Scientist: The surface this nanobody covers on its target, a STAS/SEC14 domain-containing protein from Pseudoalteromonas, is a strand and a neighbouring helix.

The target is MQTLSTSITYDESTSLVMMTLRGVVTAEDVIKTYQRANQYAQDYKSSKLLIDVTELEHNFAAIDIVSLMPKVANALQNIKLARVVSFDGYMHDLFLQKAKRFGITVENFDCFKSAKLWLSNA

The starting binder is EVQLLESGGGLVQPGGSLRLSCAASGFTLSKYAMSWVRQAPGKGPEWVSGIVGLDDSTYYADSVQGRFTISRDNSKNTLYLQMNSLRAEDTAVYYCARPKAVYTDDPEAFRELDSRGQGTLVTVSS

Structure prediction before any mutation:
């Protein structure tokens, strides 16, 4: 489980774009992944993104989270983002903190049901 | 309701060609990823080919790479599989399927399906 894999699904009934990341991610991978998710959201005319990062490992330092944020924030300007994370993930907590500081509408969740509920509340 | 109807199967000699069709209804084909999956007698399902939604990138199993071509005609809401240089081991029921994923860079993700058709039999035999 070293190579990053990405998949995207779309739930037409909820207008929800859902993305799953597994494996080891670089800072550049994070940027490209959110850019791709935004492309699909735009094409489906959706403003809601759920991302499953429960199996994601980071191949970059905590300081690199700050440097990647301008491009990620640009990709997510009109997106409400729910992130489903593992319980033991300080990098995920740091990502959330910095993402909010850069103006991203984002929350972390430990289960899919709560993430989907939060996304449905405009 | 999502419906997928395959056609174009039949008996063909080794080295021959067939073109399979899959008429889709209940959704816009071009917005979704689509796959062909086959099941030979006594074997489990085998993913054959996929096309991702929106950007039309195509993927193939090693066993068919260079011989099979997936395509779609969005004006007819129809998916195709052109099968050339057919071999006896290509004998199987071929299914048109819509994976849950609309995009993936991992062929394993195409195995989880949202829906599939009833299948069309391809027999490659002398």
């Amino acid at each position: 489980m070293q190579t990053l894999s990405t998949s995207i699904t779309y739930d037409e009934s909820t207008s929800l774009v859902m993305m799953t990341l597994r494996g080891v991610v670089t800072a550049e991978d994070v940027i490209k992944t959110y850019q791709r998710a935004n492309q699909y959201a735009q094409d489906y005319k959706s403003s809601k993104l759920l991302i499953d990062v429960t199996e994601l490992e980071h191949n970059f330092a905590a300081i690199d989270i700050v440097s990647l944020m301008p491009k990620v924030a640009n990709a997510l300007q009109n997106i409400k983002l729910a992130r489903v994370v593992s319980f033991d993930g300080y990098m995920h907590d740091l990502f959330l903190q910095k993402a909010k500081r850069f103006g991203i509408t984002v929350e972390n969740f430990d289960c899919f049901k709560s993430a989907k509920l939060w996304l449905s509340n405009a | 309701e999502v419906q997928l109807l395959e056609s174009g199967g039949g008996l063909v000699q080794p080295g021959g060609s067939l073109r399979l069709s899959c008429a889709a209804s209940g959704f816009t084909l071009s917005k979704y990823a689509m796959s062909w999956v086959r099941q030979a007698p006594g074997k489990g399902p085998e993913w054959v080919s996929g096309i991702v939604g929106l950007d039309d990138s195509t993927y193939y199993a090693d066993s068919v790479q260079g011989r099979f071509t997936i395509s779609r005609d969005n004006s007819k809401n129809t998916l195709y599989l052109q099968m050339n240089s057919l071999r006896a081991e290509d004998t199987a029921v071929y299914y048109c399927a819509r994976p849950k994923a609309v995009y993936t860079d991992d062929p394993e993700a195409f195995r989880e399906l949202d829906s599939r058709g009833q299948g069309t039999l391809v027999t490659v035999s002398s």

How do they meet?

Colleague: Numbering each chain sequentially, binder CDR3 pairs backbones with the target strand at Thr6 and Ile8, while CDR1 and CDR2 meet the target helix around Tyr40 and Tyr44. These structures and all binding outcomes are predictions, with no experiments behind them. Each design builds on the best so far, the incumbent.

Scientist: Binder Tyr32 hydrogen-bonds to target Glu12, and the Gly53 backbone to target Tyr40. Does Y32M/G53A cost us any binding?

Colleague: No, predicted binding holds, and the incumbent stays. Met32 loses the Glu12 bond, while Ala53 adds packing against Tyr40, perhaps compensating.

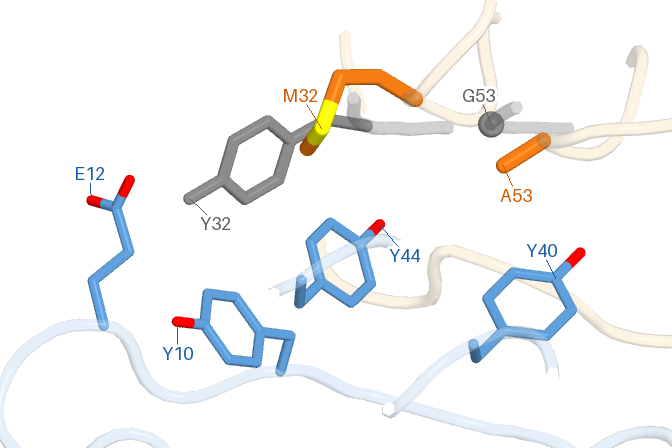
Y32M/G53A near target Glu12, Tyr40 and Tyr44, with old side chains gray, new ones orange and target residues blue. In every panel, a dashed line is a polar contact in that particular model; only those that persist from model to model count as bonds in the text.

Scientist: Binder Val102 pairs backbones with target Ile8 and nestles among Ile8, Thr9, Tyr40 and Tyr44. Does V102S gain or lose affinity?

Colleague: It loses predicted affinity. Serine keeps the pairing and hydrogen-bonds to Tyr44, but packs only against Tyr40. This hydrophobic site probably prefers valine's nonpolar bulk.

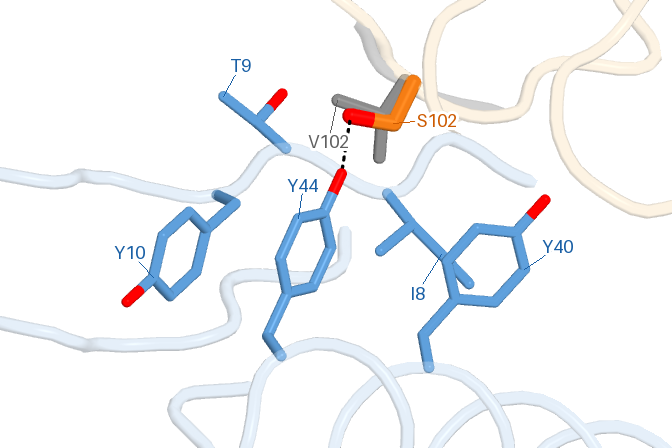
V102S beside target Ile8, Tyr40 and Tyr44.

Scientist: Besides that valine, binder Lys100 and Ala109 graze the target strand. Is K100G/V102I/A109P predicted to bind more strongly?

Colleague: No, far more weakly, with no reliable placement. Glycine and proline may alter the loop, or isoleucine may crowd the site; their effects aren't separated.

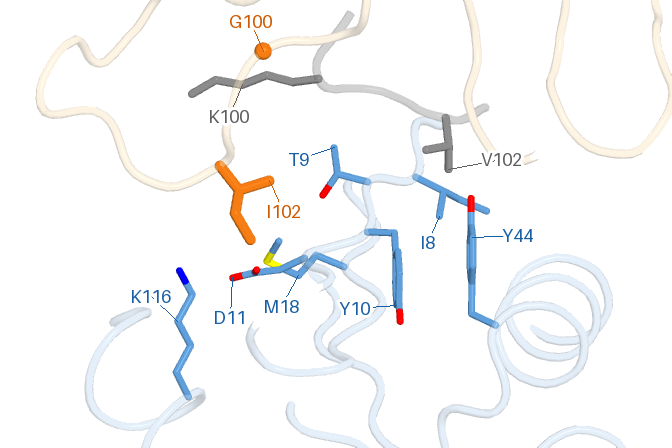
V102I and K100G laid onto the incumbent's pose near target Ile8, Thr9 and Tyr44.

Scientist: Binder Tyr103 lies against target Thr6, Ile8, Arg36 and Tyr40. Binder Asp55 lacks a steady partner, and Tyr32 bonds to target Glu12. How would binding shift with Y32G/D55I/Y103K?

Colleague: It would likely weaken greatly, and no dependable complex emerges. Losing two aromatic rings and putting lysine near positive Arg36 could both hurt.

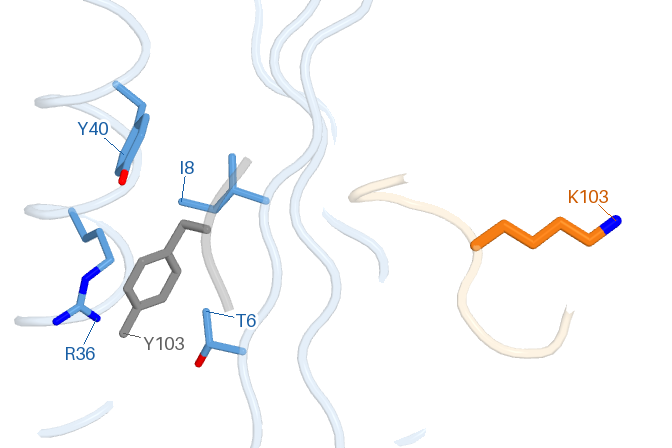
Y103K laid onto the incumbent's pose near target Ile8, Arg36 and Tyr40.

Scientist: Does V102A, trimming the valine between the target's strand and helix, cost us anything?

Colleague: Yes, predicted binding drops. Alanine keeps the backbone pairing with target Ile8 but loses the packing. As with serine, the side chain seems too small.

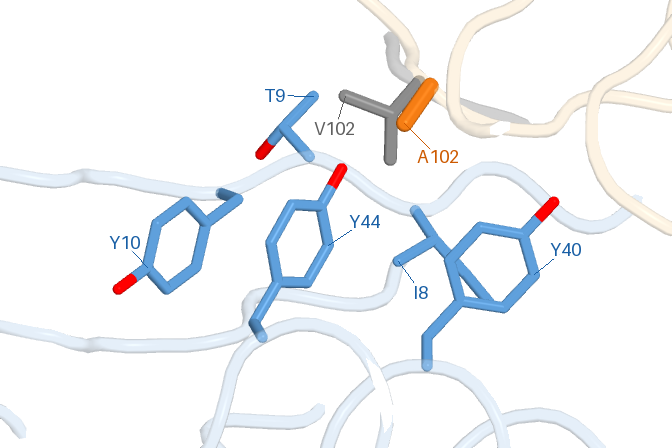
V102A beside target Ile8, Tyr40 and Tyr44.

Scientist: Tell me whether D55E, lengthening the binder's unpartnered aspartate, gains or loses affinity.

Colleague: Neither; predicted affinity is about the same, so it isn't kept. Glu55 forms a salt bridge with target Arg36, but binder Gly53 loses its bond to target Tyr40, possibly cancelling the benefit.

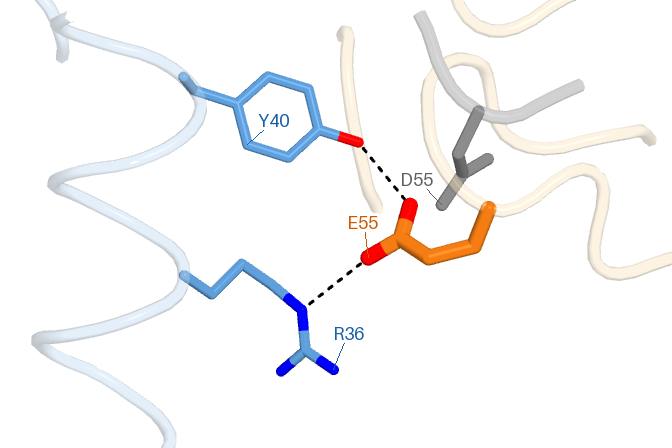
D55E near target Arg36 and Tyr40.

Scientist: Binder Asp105 touches target Ser5 and hydrogen-bonds to the Thr6 backbone, while Tyr103 spans strand and helix. Is Y103N/D105S predicted to bind more strongly?

Colleague: No, it appears far weaker, with its position uncertain. Losing the broad ring is a plausible cause, though both mutations arrive together.

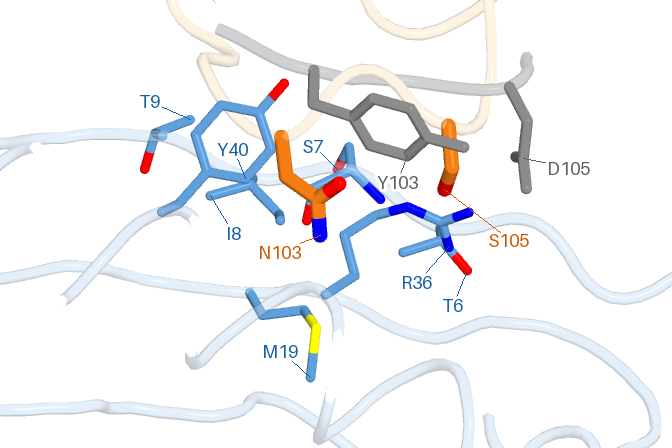
Y103N/D105S laid onto the incumbent's pose near target Thr6, Ile8, Arg36 and Tyr40.

Scientist: Take those two positions plus binder Lys31, which rests on target Tyr44 and bonds to it through the backbone. How would K31M/Y103V/D105H shift binding?

Colleague: It would likely weaken sharply, without a trustworthy pose. Replacing Tyr103 again accompanies a large loss, suggesting its ring matters.

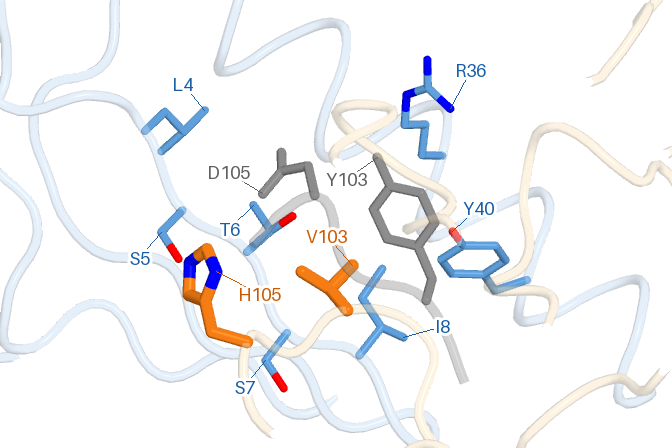
Y103V and D105H near target Thr6, Ile8, Arg36 and Tyr40.

Scientist: Binder Tyr32 meets target Glu12, while Gly53 and Val102 both meet target Tyr40. Does Y32M/G53W/V102Y cost us binding?

Colleague: Yes, the predicted loss is large, and no clear binding arrangement remains. Y32M was tolerated alongside G53A, so crowding by the new rings seems likelier.

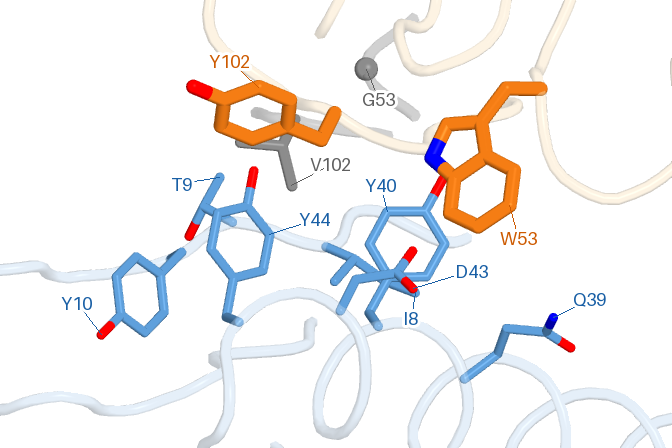
V102Y and G53W near target Ile8, Tyr40, Asp43 and Tyr44.

Scientist: Binder Leu54 sits against target Tyr40, Asp43 and Tyr44, the last shared with binder Lys31. Does K31L/L54I gain or lose affinity?

Colleague: It gains predicted affinity and becomes the incumbent. Leu31 keeps the Tyr44 contacts and also touches target Glu12; Ile54 retains Asp43 and Tyr44. Uncharged leucine may suit the aromatic surface, but either mutation could be responsible.

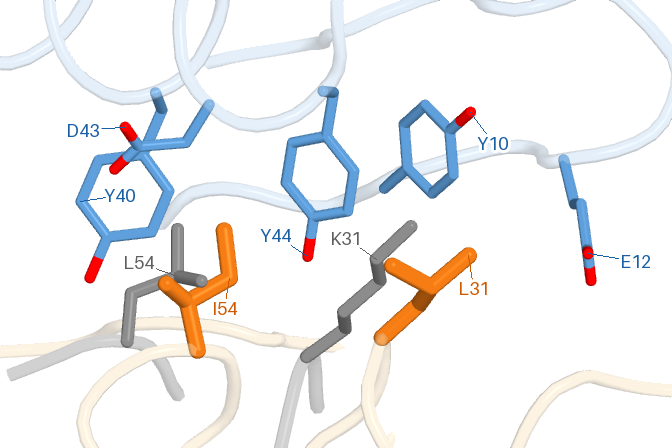
K31L/L54I near target Glu12, Asp43 and Tyr44.

Scientist: Binder Lys100 brushes target Thr9, and Asp106 brushes target Ser5 and Thr6. Is K100T/D106G predicted to bind more strongly?

Colleague: No, it appears weaker. Thr100 still brushes Thr9, Gly106 has no lasting contact, and binder Thr104 stops packing against target Ser7. Glycine may loosen the loop.

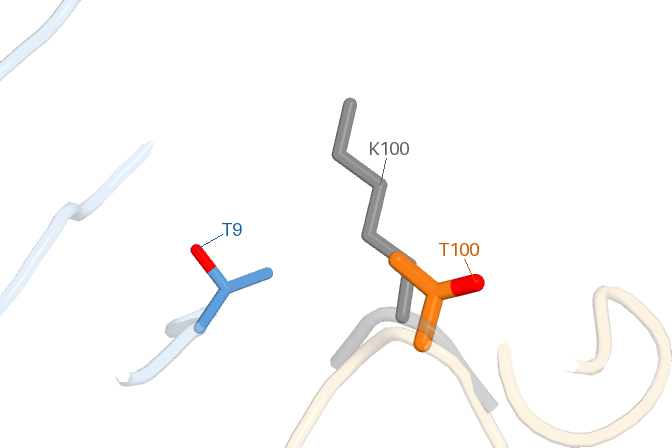
K100T beside target Thr9.

Scientist: Binder Asp55 still lacks a partner. How would binding shift if this incumbent took on D55E?

Colleague: It would probably strengthen, making this the incumbent. Glu55 bridges to target Arg36, hydrogen-bonds to Tyr40 and packs against both. The same mutation was neutral earlier, so its extra reach apparently pays off in the K31L/L54I setting.

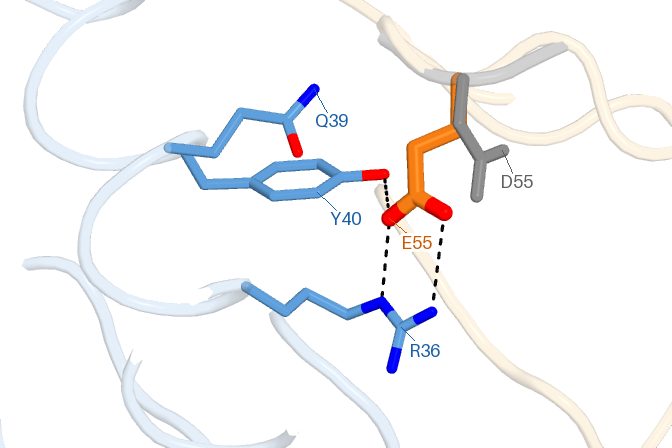
D55E near target Arg36, Gln39 and Tyr40, with the old binder laid onto the new pose.

Scientist: Binder Leu113, in CDR3, has no regular contact with the target. Does L113E cost anything?

Colleague: Yes, a great deal of predicted binding. Glu113 makes no steady contact either, yet binder Tyr32 loses its Glu12 bond, and Ile54 and Glu55 lose some packing against the target helix. Leucine may support the binder's loops from within.

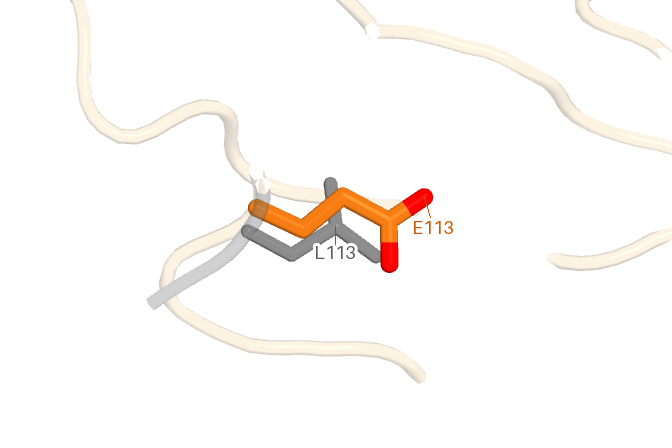
L113E, with no target residue close enough to draw.

Scientist: Binder Gly53 and Glu55 both bond to target Tyr40, and Glu55 pairs with target Arg36. Tell me whether G53Y/E55Y gains or loses affinity.

Colleague: It is expected to lose affinity. Tyr53 reaches target Tyr40 and Asp43, but Tyr55 disengages and binder Ile54 loses helix packing. The new contacts probably can't replace that packing and the salt bridge.

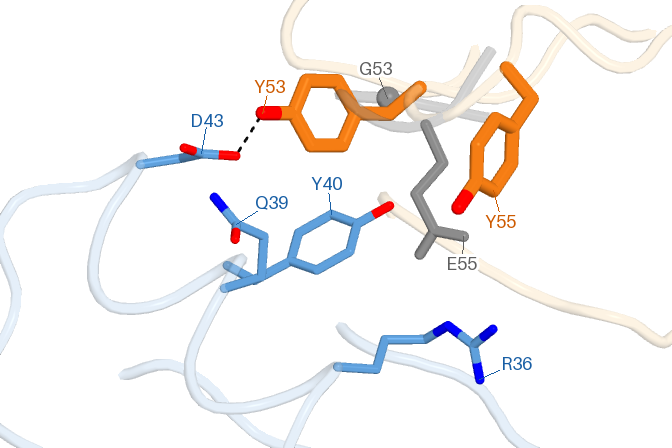
G53Y/E55Y near target Arg36, Tyr40 and Asp43.

Scientist: Binder Leu31 rests on target Tyr44, Tyr32 bonds to target Glu12, and Ala101 skims the strand. Is L31V/Y32F/A101Y predicted to bind more strongly?

Colleague: No, more weakly. Val31 keeps its contacts, Phe32 lies against target Tyr10, Glu12 and Tyr44, and Tyr101 against target Ser7 and Thr9. Losing the Glu12 bond, and binder Glu55's packing against target Arg36, may outweigh these additions.

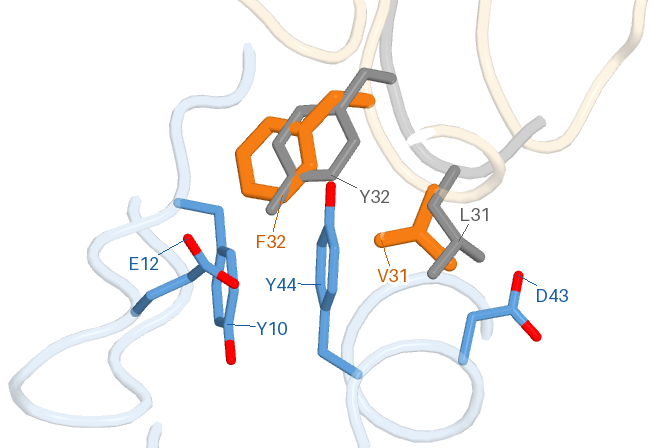
L31V and Y32F near target Tyr10, Glu12 and Tyr44.

Scientist: Binder Gly53 bonds to target Tyr40, Lys100 grazes target Thr9, and Asp105 holds target Thr6. How would G53A/K100D/D105F shift binding?

Colleague: It would likely weaken greatly, leaving no credible pose. Phenylalanine's side chain can't hydrogen-bond to the strand, and the charge reversal may also disturb CDR3.

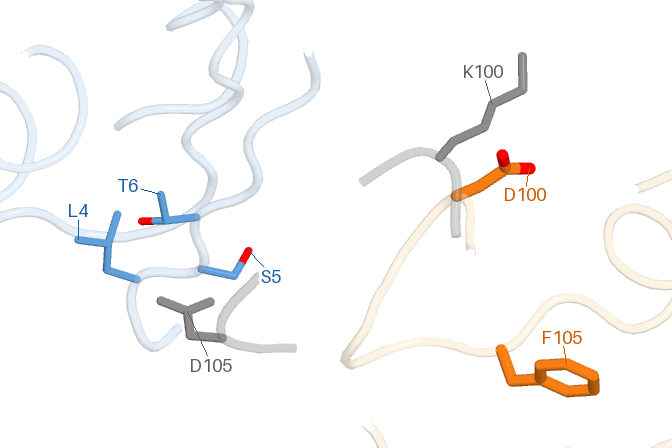
D105F and K100D laid onto the incumbent's pose near target Leu4, Ser5 and Thr6.

Scientist: Binder Ser57 and Arg111 lack steady target partners, while Asp105 contacts target Ser5 and Thr6. Does S57T/D105S/R111K cost us anything?

Colleague: No, it gains predicted binding and becomes the incumbent. Ser105 keeps the hydrogen bonds to Thr6 with less packing, and Thr57 and Lys111 remain unengaged. The contacts don't explain the gain.

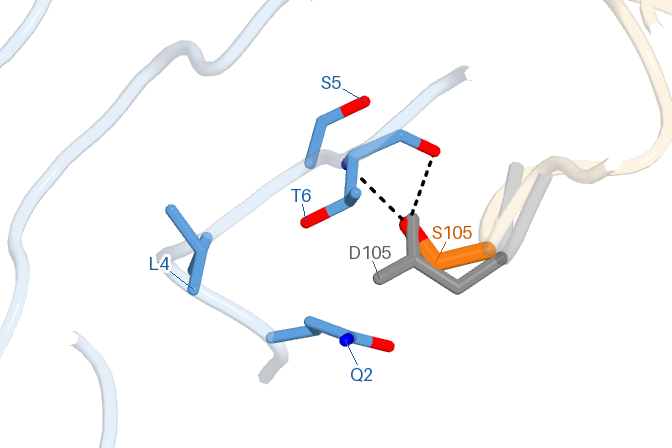
D105S near target Ser5 and Thr6.

Scientist: Binder Leu31 contacts target Tyr44, and Ser105 bonds to target Thr6. Does restoring their originals with L31K/S105D gain or lose affinity?

Colleague: It loses a great deal of predicted affinity. Those contacts persist and Asp105 adds packing, so they offer no explanation. Burying charged groups may be costly, though neither reversal is isolated.

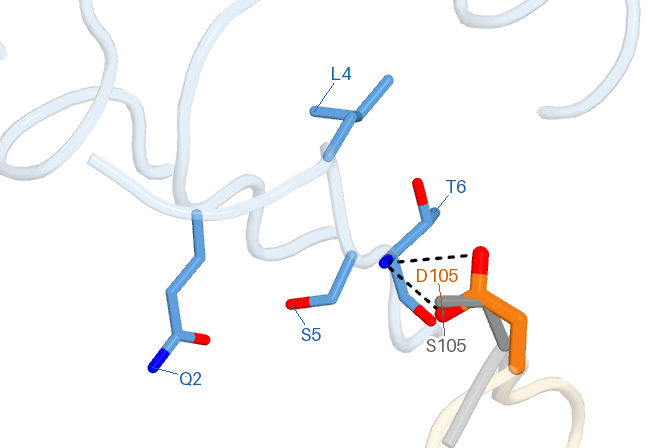
S105D near target Ser5 and Thr6.

Scientist: Which design comes out best overall?

Colleague: The one carrying K31L/L54I/D55E/S57T/D105S/R111K, with a confidently modelled interface and far better predicted binding than the start.

Its sequence is EVQLLESGGGLVQPGGSLRLSCAASGFTLSLYAMSWVRQAPGKGPEWVSGIVGIEDTTYYADSVQGRFTISRDNSKNTLYLQMNSLRAEDTAVYYCARPKAVYTSDPEAFKELDSRGQGTLVTVSS

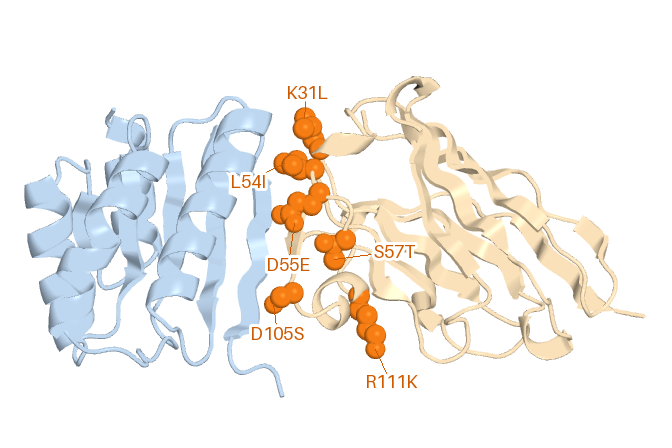
The final complex, with the target pale blue, the binder pale orange and side chains that differ from the start as orange spheres.

Scientist: What does this target want from a binder?

Colleague: Along the strand, the predictions favor backbone pairing with target Thr6 and Ile8. That means a medium hydrophobic side chain like valine at binder position 102, probably the aromatic Tyr103, and a small, neutral hydrogen-bonding residue at 105.

Along the helix, they favor binder Leu31 and Ile54 against target Tyr44, a small residue at binder position 53, and, in that setting, Glu55 reaching target Arg36 and Tyr40. Binder Tyr32 supplies a bond to target Glu12 nearby. Many of these preferences rest on combined mutations.

The predictions argue against shrinking binder Val102 or making Leu113 acidic, although it sits outside the interface. Less directly, they discourage bulky rings at binder positions 53, 102 and 105, new glycines in CDR3, and restoring the charges at 31 and 105 together.